Engineer: The target is a WXG100 family type VII secretion target from Cyanophyceae: MSMNDTFREMRNFHAELGRFNDQLKASMGDLQSNHERVSPIWQDDMRKDYDSQWQEFDEMMKRYLRREGSDYVQFLDQKLQALSRYLGHR

The starting antibody Fv, numbered sequentially along each chain, is: VH: EVKLEESGGGLVQPGGSMKLSCATSGFTFSNAQMDWVRQSPEKGLEWVAEINTKSYGGATYYAESVKGRFTISRDDSKRRVYLQMNTLRAEDTGIYYCTGSVNLDRRHDYWGQGTLVTVSA VL: DVVMTQTPLSLPVSLGNQASISCRSSQSLLYSGGNTYLHWYLQKPGQSPKLLIYKVSNRASGVPDRFSGSGSGTDFTLKISRVEAEDLGVYFCSQDGPESDTFGSGTKLEIK

Computed backbone of the complex, before any changes:
Amino acid sequence: MSMNDTFREMRNFHAELGRFNDQLKASMGDLQSNHERVSPIWQDDMRKDYDSQWQEFDEMMKRYLRREGSDYVQFLDQKLQALSRYLGHR
Amino acid sequence: EVKLEESGGGLVQPGGSMKLSCATSGFTFSNAQMDWVRQSPEKGLEWVAEINTKSYGGATYYAESVKGRFTISRDDSKRRVYLQMNTLRAEDTGIYYCTGSVNLDRRHDYWGQGTLVTVSA
Amino acid sequence: DVVMTQTPLSLPVSLGNQASISCRSSQSLLYSGGNTYLHWYLQKPGQSPKLLIYKVSNRASGVPDRFSGSGSGTDFTLKISRVEAEDLGVYFCSQDGPESDTFGSGTKLEIK
């Protein structure tokens, strides 16, 4: 496998990761809306457990979208640039 | 040599508006996450706003104290970052630093010298 | 928001002596991959802050080896083994969290 093949494969992965992150953001927006529609008159201990699980999930996904996902995209950007310079694509 | 140079600060009345600019050089701007951080005697160092790379959609985040009033933006062709500040309050007074990083390990690797913003009647 | 608490706020020291500055976070700073994004900055009089230590214990370029950082979870320490006049100023810890970046209130290192 050539380094030009590696560059192309990393660029394809970078594009797919971007699409995955965009789709995840949209899906989380939908889930947030659906969660907000769960009956407000339901107020027992089972509702508290439901809210707690949602809160933990929501916090995890927000952290990914702001930090880990951003870090991964930024990592790939920098590696693709370095590889492009090495290959003379300047 | 990395350089960040802020401009646009000055005296402004409460309720007024001001736009800060940050000129950058010496690093690959398109790879950089950029921020504004302010400093005052009362509050010390306070993060204000963040803008991610265009590759990540130019995503922005704001401190709760400025959300809805301030807007961070970037112009990669000019290697500049901006901070539009509206509905200014006395507590917004401080030295505003442009900061940035191309390293995933930290967000505030490079710092400018700052521009003073004074919000006073 | 993650609150960063520094102690002491003022640290008088004799030249040549060791200095130790504490930073405590209101929640764990351990993120995915085992990373802890806790940093230290020095602001000398009349200057902007300058990165000193990143990710707990890594010295930034040009930082002398008399500076060392340590800690984990919520408790972190910056040590200066032999204080020199050029080390005087205000030291800040910071964290790069998912909701906001936050800074400690600062520790002023000054001559006793």

Analyst: Every gain, loss or unchanged result here, like every structure, is a computational estimate rather than a measurement.

Engineer: Does binding rise, fall or hold with asparagine in place of heavy Tyr56, tyrosine in place of heavy Arg107, threonine in place of light Ser100 and asparagine in place of light Asp101?

Analyst: Predicted binding falls sharply. The variant gives up salt bridges from heavy Arg107 to target Asp71 and light Asp101 to target Arg67, plus the packing of heavy Tyr56. No reliable pose emerges, and no single replacement can be blamed.

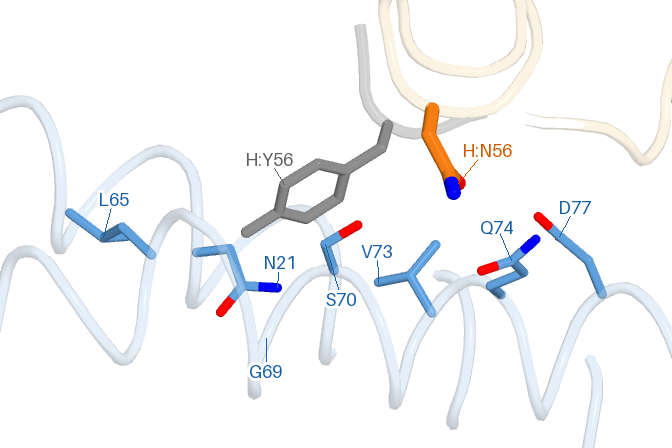
Asparagine (orange) in place of heavy Tyr56 (gray), overlaid on the earlier pose, with target Leu65, Ser70 and Val73 (blue). Here and below, any dashes link polar atoms that lie close in one sampled model; the description keeps to bonds found in a majority of the models.

Engineer: Do proline in place of heavy Val102 and leucine in place of light Asp101 raise binding?

Analyst: They don't; they lower predicted binding greatly, leaving the pose uncertain. The heavy Val102 backbone hydrogen-bonds to target Gln78, which proline might disturb, and leucine cannot keep the salt bridge to target Arg67.

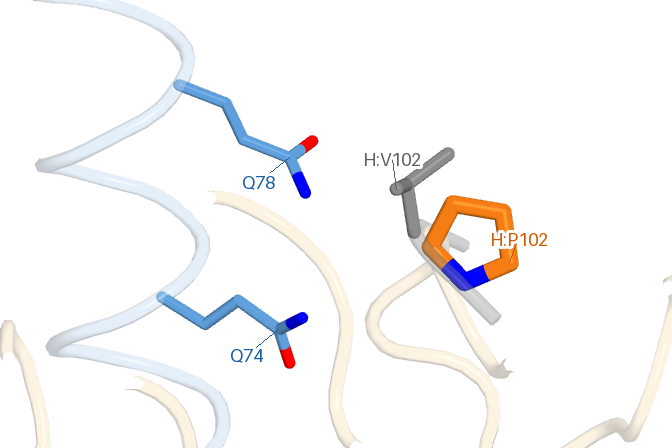
Proline in place of heavy Val102, overlaid on the earlier pose, with target Gln74 and Gln78.

Engineer: Would tyrosine in place of heavy Asn31 give me a better binder?

Analyst: No, a worse predicted binder. The asparagine hydrogen-bonds to target Gln81 and, through its backbone, Gln74. The variant cannot be placed confidently, so the cause is unclear.

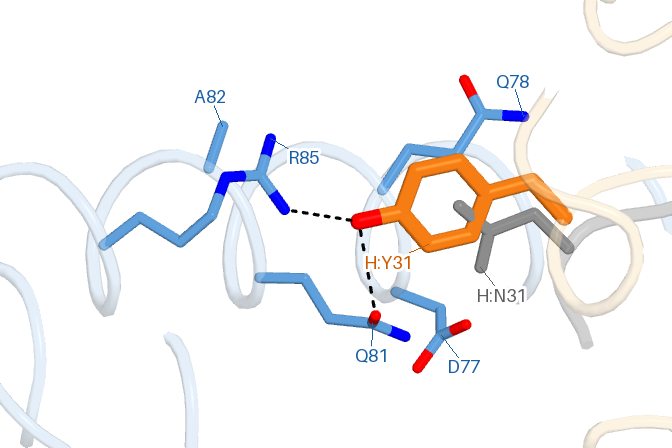
Tyrosine in place of heavy Asn31, with target Asp77, Gln78 and Gln81.

Engineer: What happens with glycine in place of heavy Ser55, plus valine, tyrosine and lysine in place of light Pro98, Glu99 and Ser100?

Analyst: Computed binding decreases steeply, with no dependable pose. Glycine cannot keep serine's hydrogen bond to target Asp77, and losing the proline may reshape a light loop that meets target Arg63, Arg66 and Arg67.

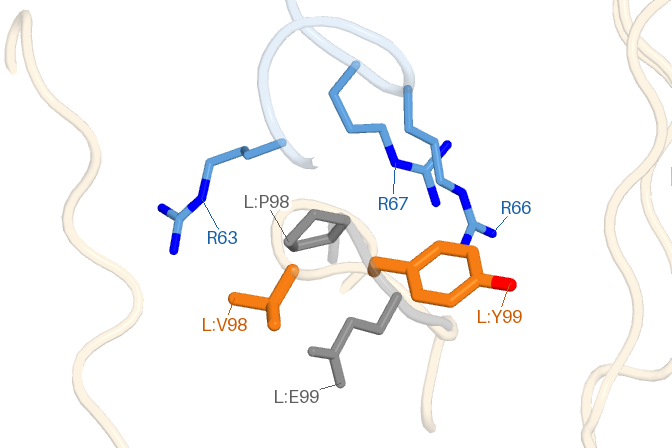
Valine and tyrosine in place of light Pro98 and Glu99, overlaid on the earlier pose, with target Arg63, Arg66 and Arg67.

Engineer: Does proline in place of heavy Glu50 raise, lower or preserve binding?

Analyst: It lowers predicted binding greatly. The glutamate forms salt bridges with target Arg66 and Arg67. Proline removes that charge and may distort the backbone, though the structure is too uncertain to tell.

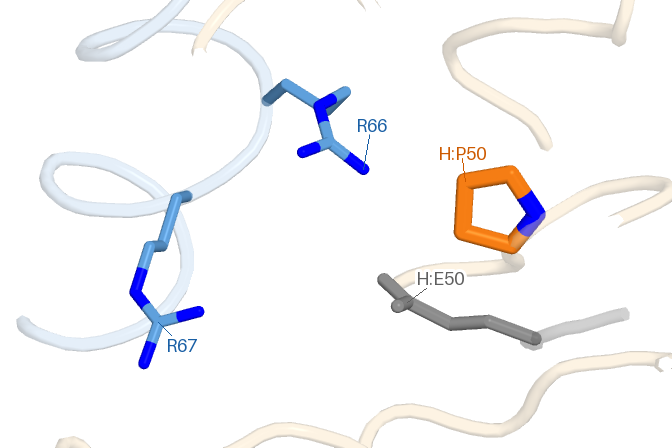
Proline in place of heavy Glu50, with target Arg66 and Arg67.

Engineer: Do leucine in place of heavy Glu50 and asparagine in place of heavy Asp105 raise binding?

Analyst: They do in the prediction, making this the running best. Leucine trades both salt bridges for packing against target Arg67, which gains a salt bridge from heavy Asp35 and a hydrogen bond from heavy Gln33. Heavy 105, previously without steady contact, now grazes target Asp71. Removing a negative charge near that acid may help, but neither replacement is tested alone.

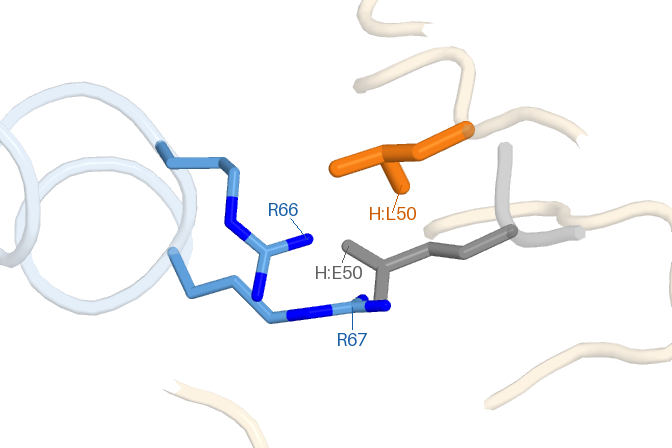
Leucine in place of heavy Glu50, with target Arg66 and Arg67.

Engineer: Would proline in place of heavy Leu104 give me a better binder than I have now?

Analyst: Yes, a better predicted binder, and the new running best. Both side chains rest against target Asp71 and Phe75. Now heavy Asn103 hydrogen-bonds to target Gln78, and the heavy Asn105 backbone to target Asp71, although hydrogen bonds to target Asp77 and Gln81 disappear. Proline plausibly holds the loop in a useful shape.

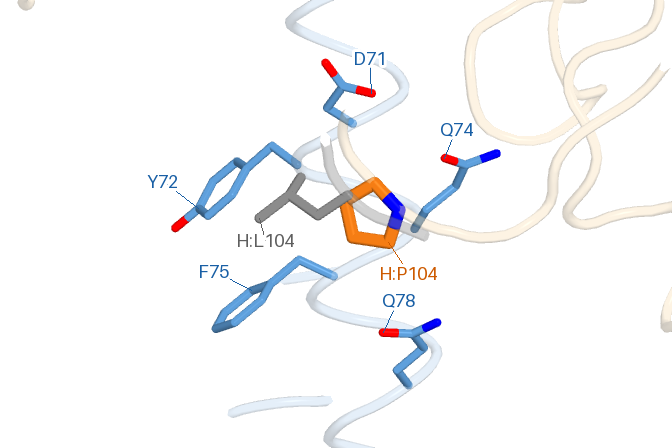
Proline in place of heavy Leu104, with target Asp71, Phe75 and Gln78.

Engineer: Suppose I introduce tryptophan, leucine, alanine and phenylalanine in place of heavy Gln33, Pro104, Arg107 and His108. What happens?

Analyst: Expected binding decreases sharply, and no trustworthy pose remains. This undoes the helpful proline and removes glutamine's hydrogen bonds to target Arg67 and Ser70, along with arginine's salt bridge to target Asp71. Any of these could contribute.

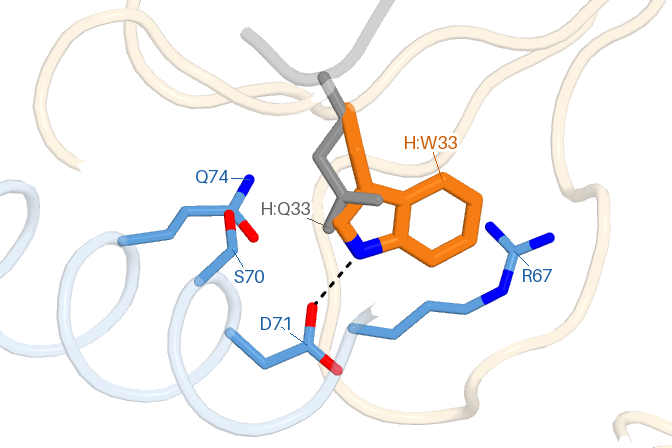
Tryptophan in place of heavy Gln33, with target Arg67, Ser70 and Asp71.

Engineer: Does valine in place of light Ser100 raise, lower or preserve binding?

Analyst: It preserves predicted binding, so serine stays. Either residue hydrogen-bonds to target Arg66 through its backbone, which may explain the tolerance.

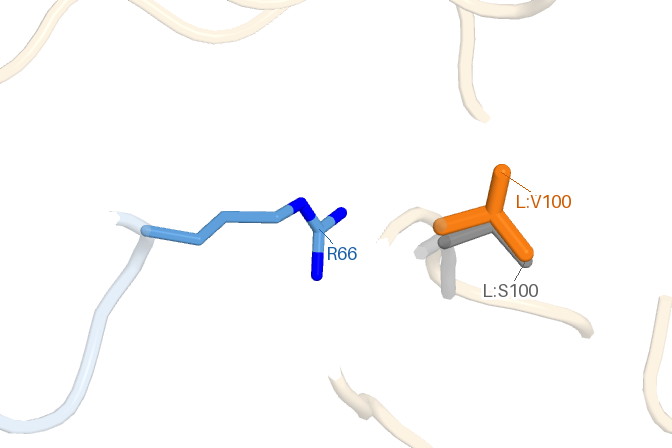
Valine in place of light Ser100, with target Arg66.

Engineer: Does binding rise with glutamate, asparagine and tyrosine in place of heavy Leu50, Tyr56 and Arg107, plus threonine in place of light Asp101?

Analyst: It does as modelled, and all four enter the running best. Glutamate restores salt bridges to target Arg66 and Arg67, while threonine exchanges aspartate's bridges to that pair for a hydrogen bond to Arg66. Asparagine covers less of the helix than heavy Tyr56, but keeps contact with target Ser70 and Val73.

At heavy 107, tyrosine packs against target Arg67 and hydrogen-bonds to target Asp71. Arginine bridges to that acid but puts a positive charge beside target Arg67, so tyrosine may relieve repulsion. Heavy Asn56 and Tyr107 also appear in the poor first variant, suggesting that context matters.

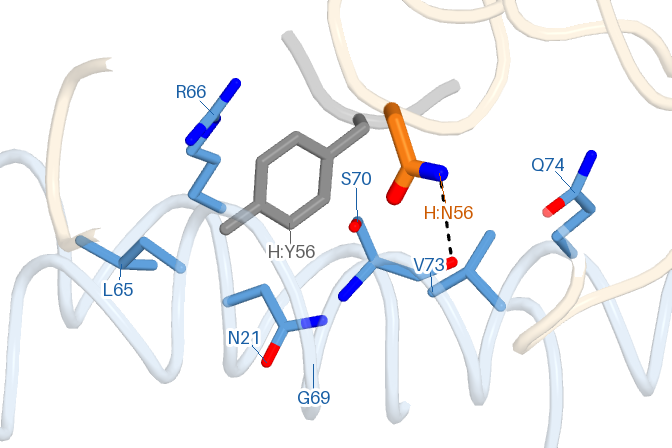
Asparagine in place of heavy Tyr56, with target Leu65, Ser70 and Val73.

Engineer: Would glutamine in place of heavy Thr28 and tyrosine in place of heavy Asn31 give me a better binder?

Analyst: No, an equivalent predicted binder, so neither is kept. Glutamine touches target Gln81 without threonine's hydrogen bond. Tyrosine retains asparagine's hydrogen bonds and adds packing against target Asp77 and Gln81, perhaps offsetting that loss.

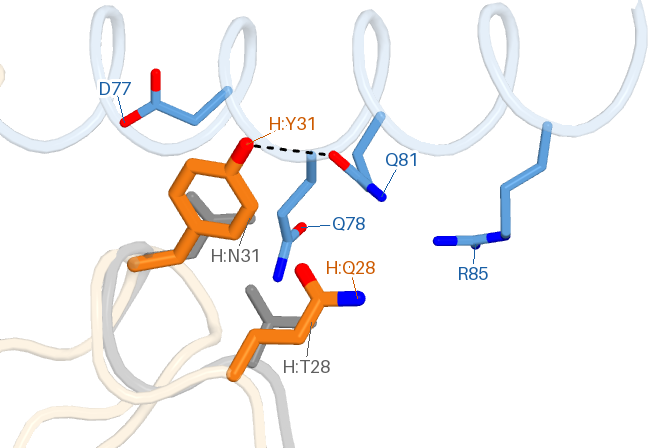
Glutamine and tyrosine in place of heavy Thr28 and Asn31, with target Asp77 and Gln81.

Engineer: What happens with isoleucine and arginine in place of heavy Gln33 and Thr53, plus valine and asparagine in place of light Ser100 and Thr101?

Analyst: Predicted binding decreases. Arginine gains a salt bridge to target Asp71, and asparagine keeps the hydrogen bond to target Arg66. But isoleucine and valine lose hydrogen bonds to target Arg67 and Arg66 respectively, and heavy Thr28 and Asn31 lose theirs to target Gln81. The losses apparently outweigh the gains.

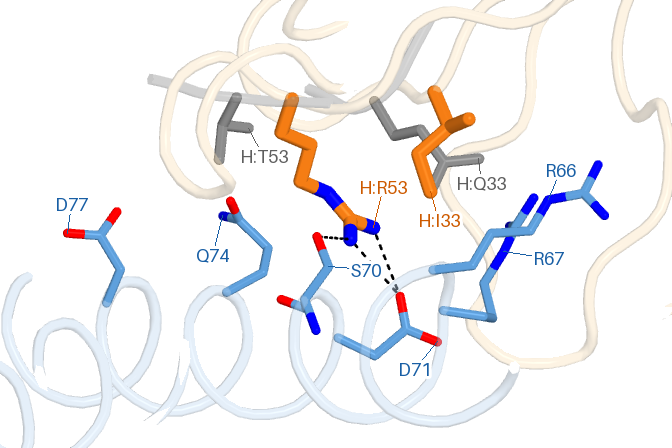
Isoleucine and arginine in place of heavy Gln33 and Thr53, with target Arg67, Ser70 and Asp71.

Engineer: Do arginine in place of light Glu99 and methionine in place of light Ser100 raise, lower or preserve binding?

Analyst: They lower computed binding greatly. The glutamate pairs with target Lys62, so reversing its charge may cause repulsion, though there is no reliable pose to check.

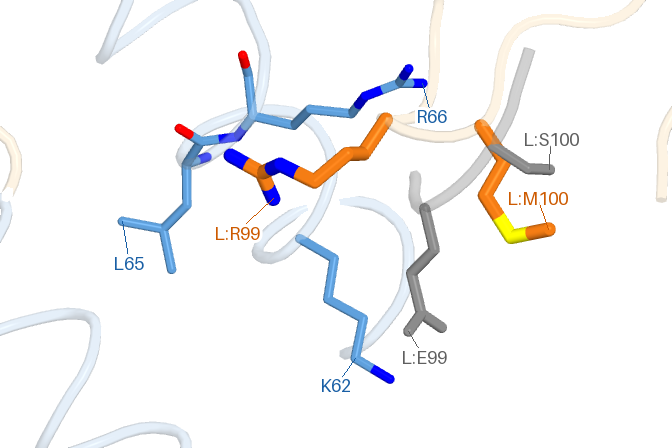
Arginine and methionine in place of light Glu99 and Ser100, overlaid on the earlier pose, with target Lys62 and Arg66.

Engineer: Does binding rise with aspartate and leucine in place of heavy Glu50 and Val102, plus aspartate and arginine in place of light Tyr31 and Asn35?

Analyst: It doesn't; predicted binding drops steeply. Heavy 50 keeps both salt bridges, heavy 102 remains marginal, and light 31 and 35 gain bridges to target Arg63 and Glu68. However, light Asp31 sits near the like-charged target Glu68, and hydrogen bonds to target Asp77 and Gln81 vanish. The contacts only partly explain so large a drop.

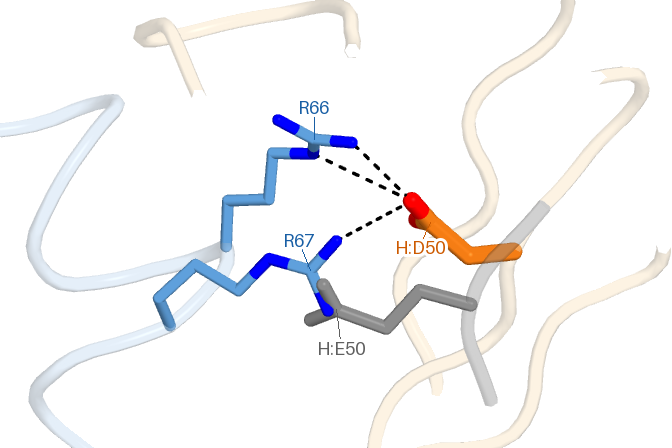
Aspartate in place of heavy Glu50, with target Arg66 and Arg67.

Engineer: Would I get a better binder with lysine and arginine in place of heavy Asn31 and Tyr107, plus phenylalanine and tryptophan in place of light Tyr31 and Gly97?

Analyst: No, a far worse predicted binder, with an unresolved pose. Arginine may renew repulsion with target Arg67, and tryptophan may crowd the spot where glycine's backbone hydrogen-bonds to target Arg66.

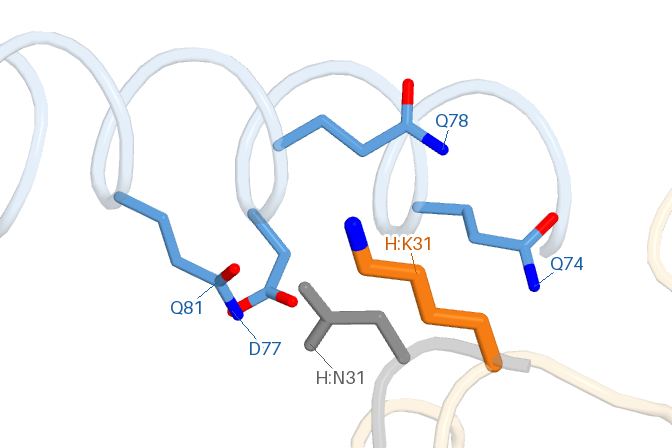
Lysine in place of heavy Asn31, with target Gln74 and Gln81.

Engineer: Suppose I introduce asparagine in place of heavy Ser55 and aspartate in place of light Glu99. What happens?

Analyst: Modelled binding stays put, as does the running best. Asparagine keeps the hydrogen bond to target Asp77 and adds contact with target His14, while the shorter aspartate loses the salt bridge to target Lys62. These effects may cancel.

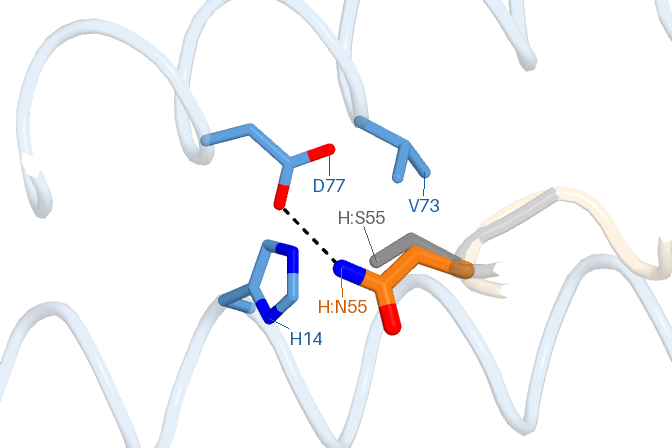
Asparagine in place of heavy Ser55, with target His14 and Asp77.

Engineer: Does binding rise, fall or hold with isoleucine, alanine and aspartate in place of heavy Asn31, Asn56 and Asn105, plus glutamate in place of light Tyr31?

Analyst: Predicted binding falls sharply. Isoleucine loses the hydrogen bond to target Gln81, alanine loses the one to the target Ser70 backbone, and aspartate has no steady contact. Glutamate gives up packing against target Arg63 and sits near target Glu68, probably adding repulsion.

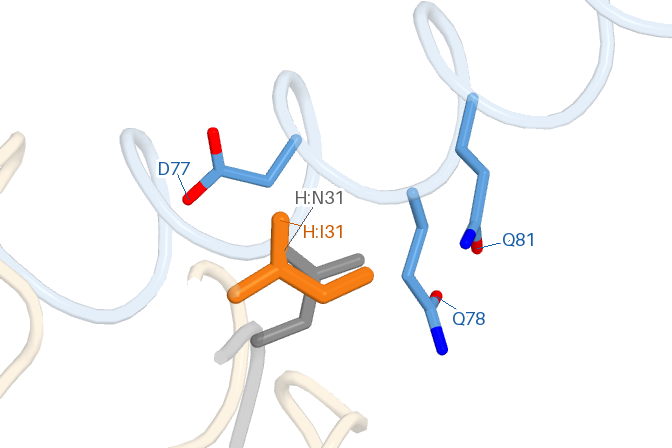
Isoleucine in place of heavy Asn31, with target Asp77 and Gln81.

Engineer: Which design is best overall?

Analyst: The one carrying heavy Asn56, Pro104, Asn105 and Tyr107 with light Thr101, predicted to bind far better than the start: VH: EVKLEESGGGLVQPGGSMKLSCATSGFTFSNAQMDWVRQSPEKGLEWVAEINTKSNGGATYYAESVKGRFTISRDDSKRRVYLQMNTLRAEDTGIYYCTGSVNPNRYHDYWGQGTLVTVSA VL: DVVMTQTPLSLPVSLGNQASISCRSSQSLLYSGGNTYLHWYLQKPGQSPKLLIYKVSNRASGVPDRFSGSGSGTDFTLKISRVEAEDLGVYFCSQDGPESTTFGSGTKLEIK

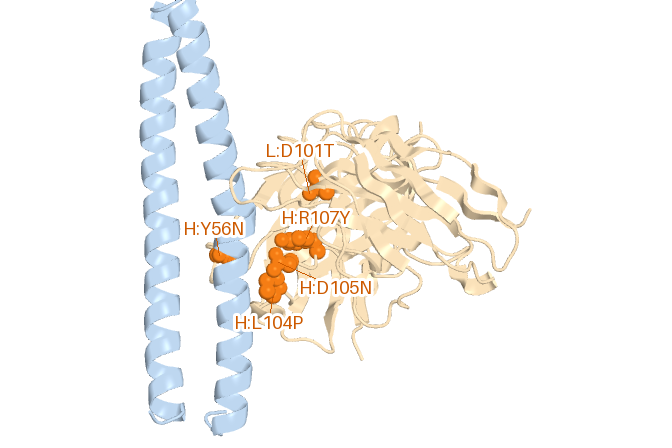
The final complex, with the target pale blue, the binder pale orange and side chains that differ from the start as orange spheres.

Engineer: What does this target want from a binder?

Analyst: The predictions favor acidic and polar partners for its basic patch. Heavy Glu50 and Gln33 and light Asp96 and Thr101 surround target Arg66 and Arg67, while light Glu99 meets target Lys62. Leucine is tolerated at heavy 50, possibly because other acids compensate.

Where the target's charges are mixed, neutral side chains that pack are favored: heavy Tyr107 at target Arg67 and Asp71, and light Tyr31 and Tyr37 around target Arg63 and Glu68. Heavy Pro104, against target Phe75, is the only replacement predicted to help on its own. Small polar residues at heavy 28, 31, 55 and 56 supply hydrogen bonds along the helix from target Ser70 to Gln81.

The predictions disfavor proline at heavy 50. Less certainly, since these come with other replacements, they disfavor acids at light 31, positive charge at light 99, bulk at light 97 and hydrophobic residues at heavy 33. Extra salt bridges do not ensure better predicted binding when existing hydrogen bonds are lost.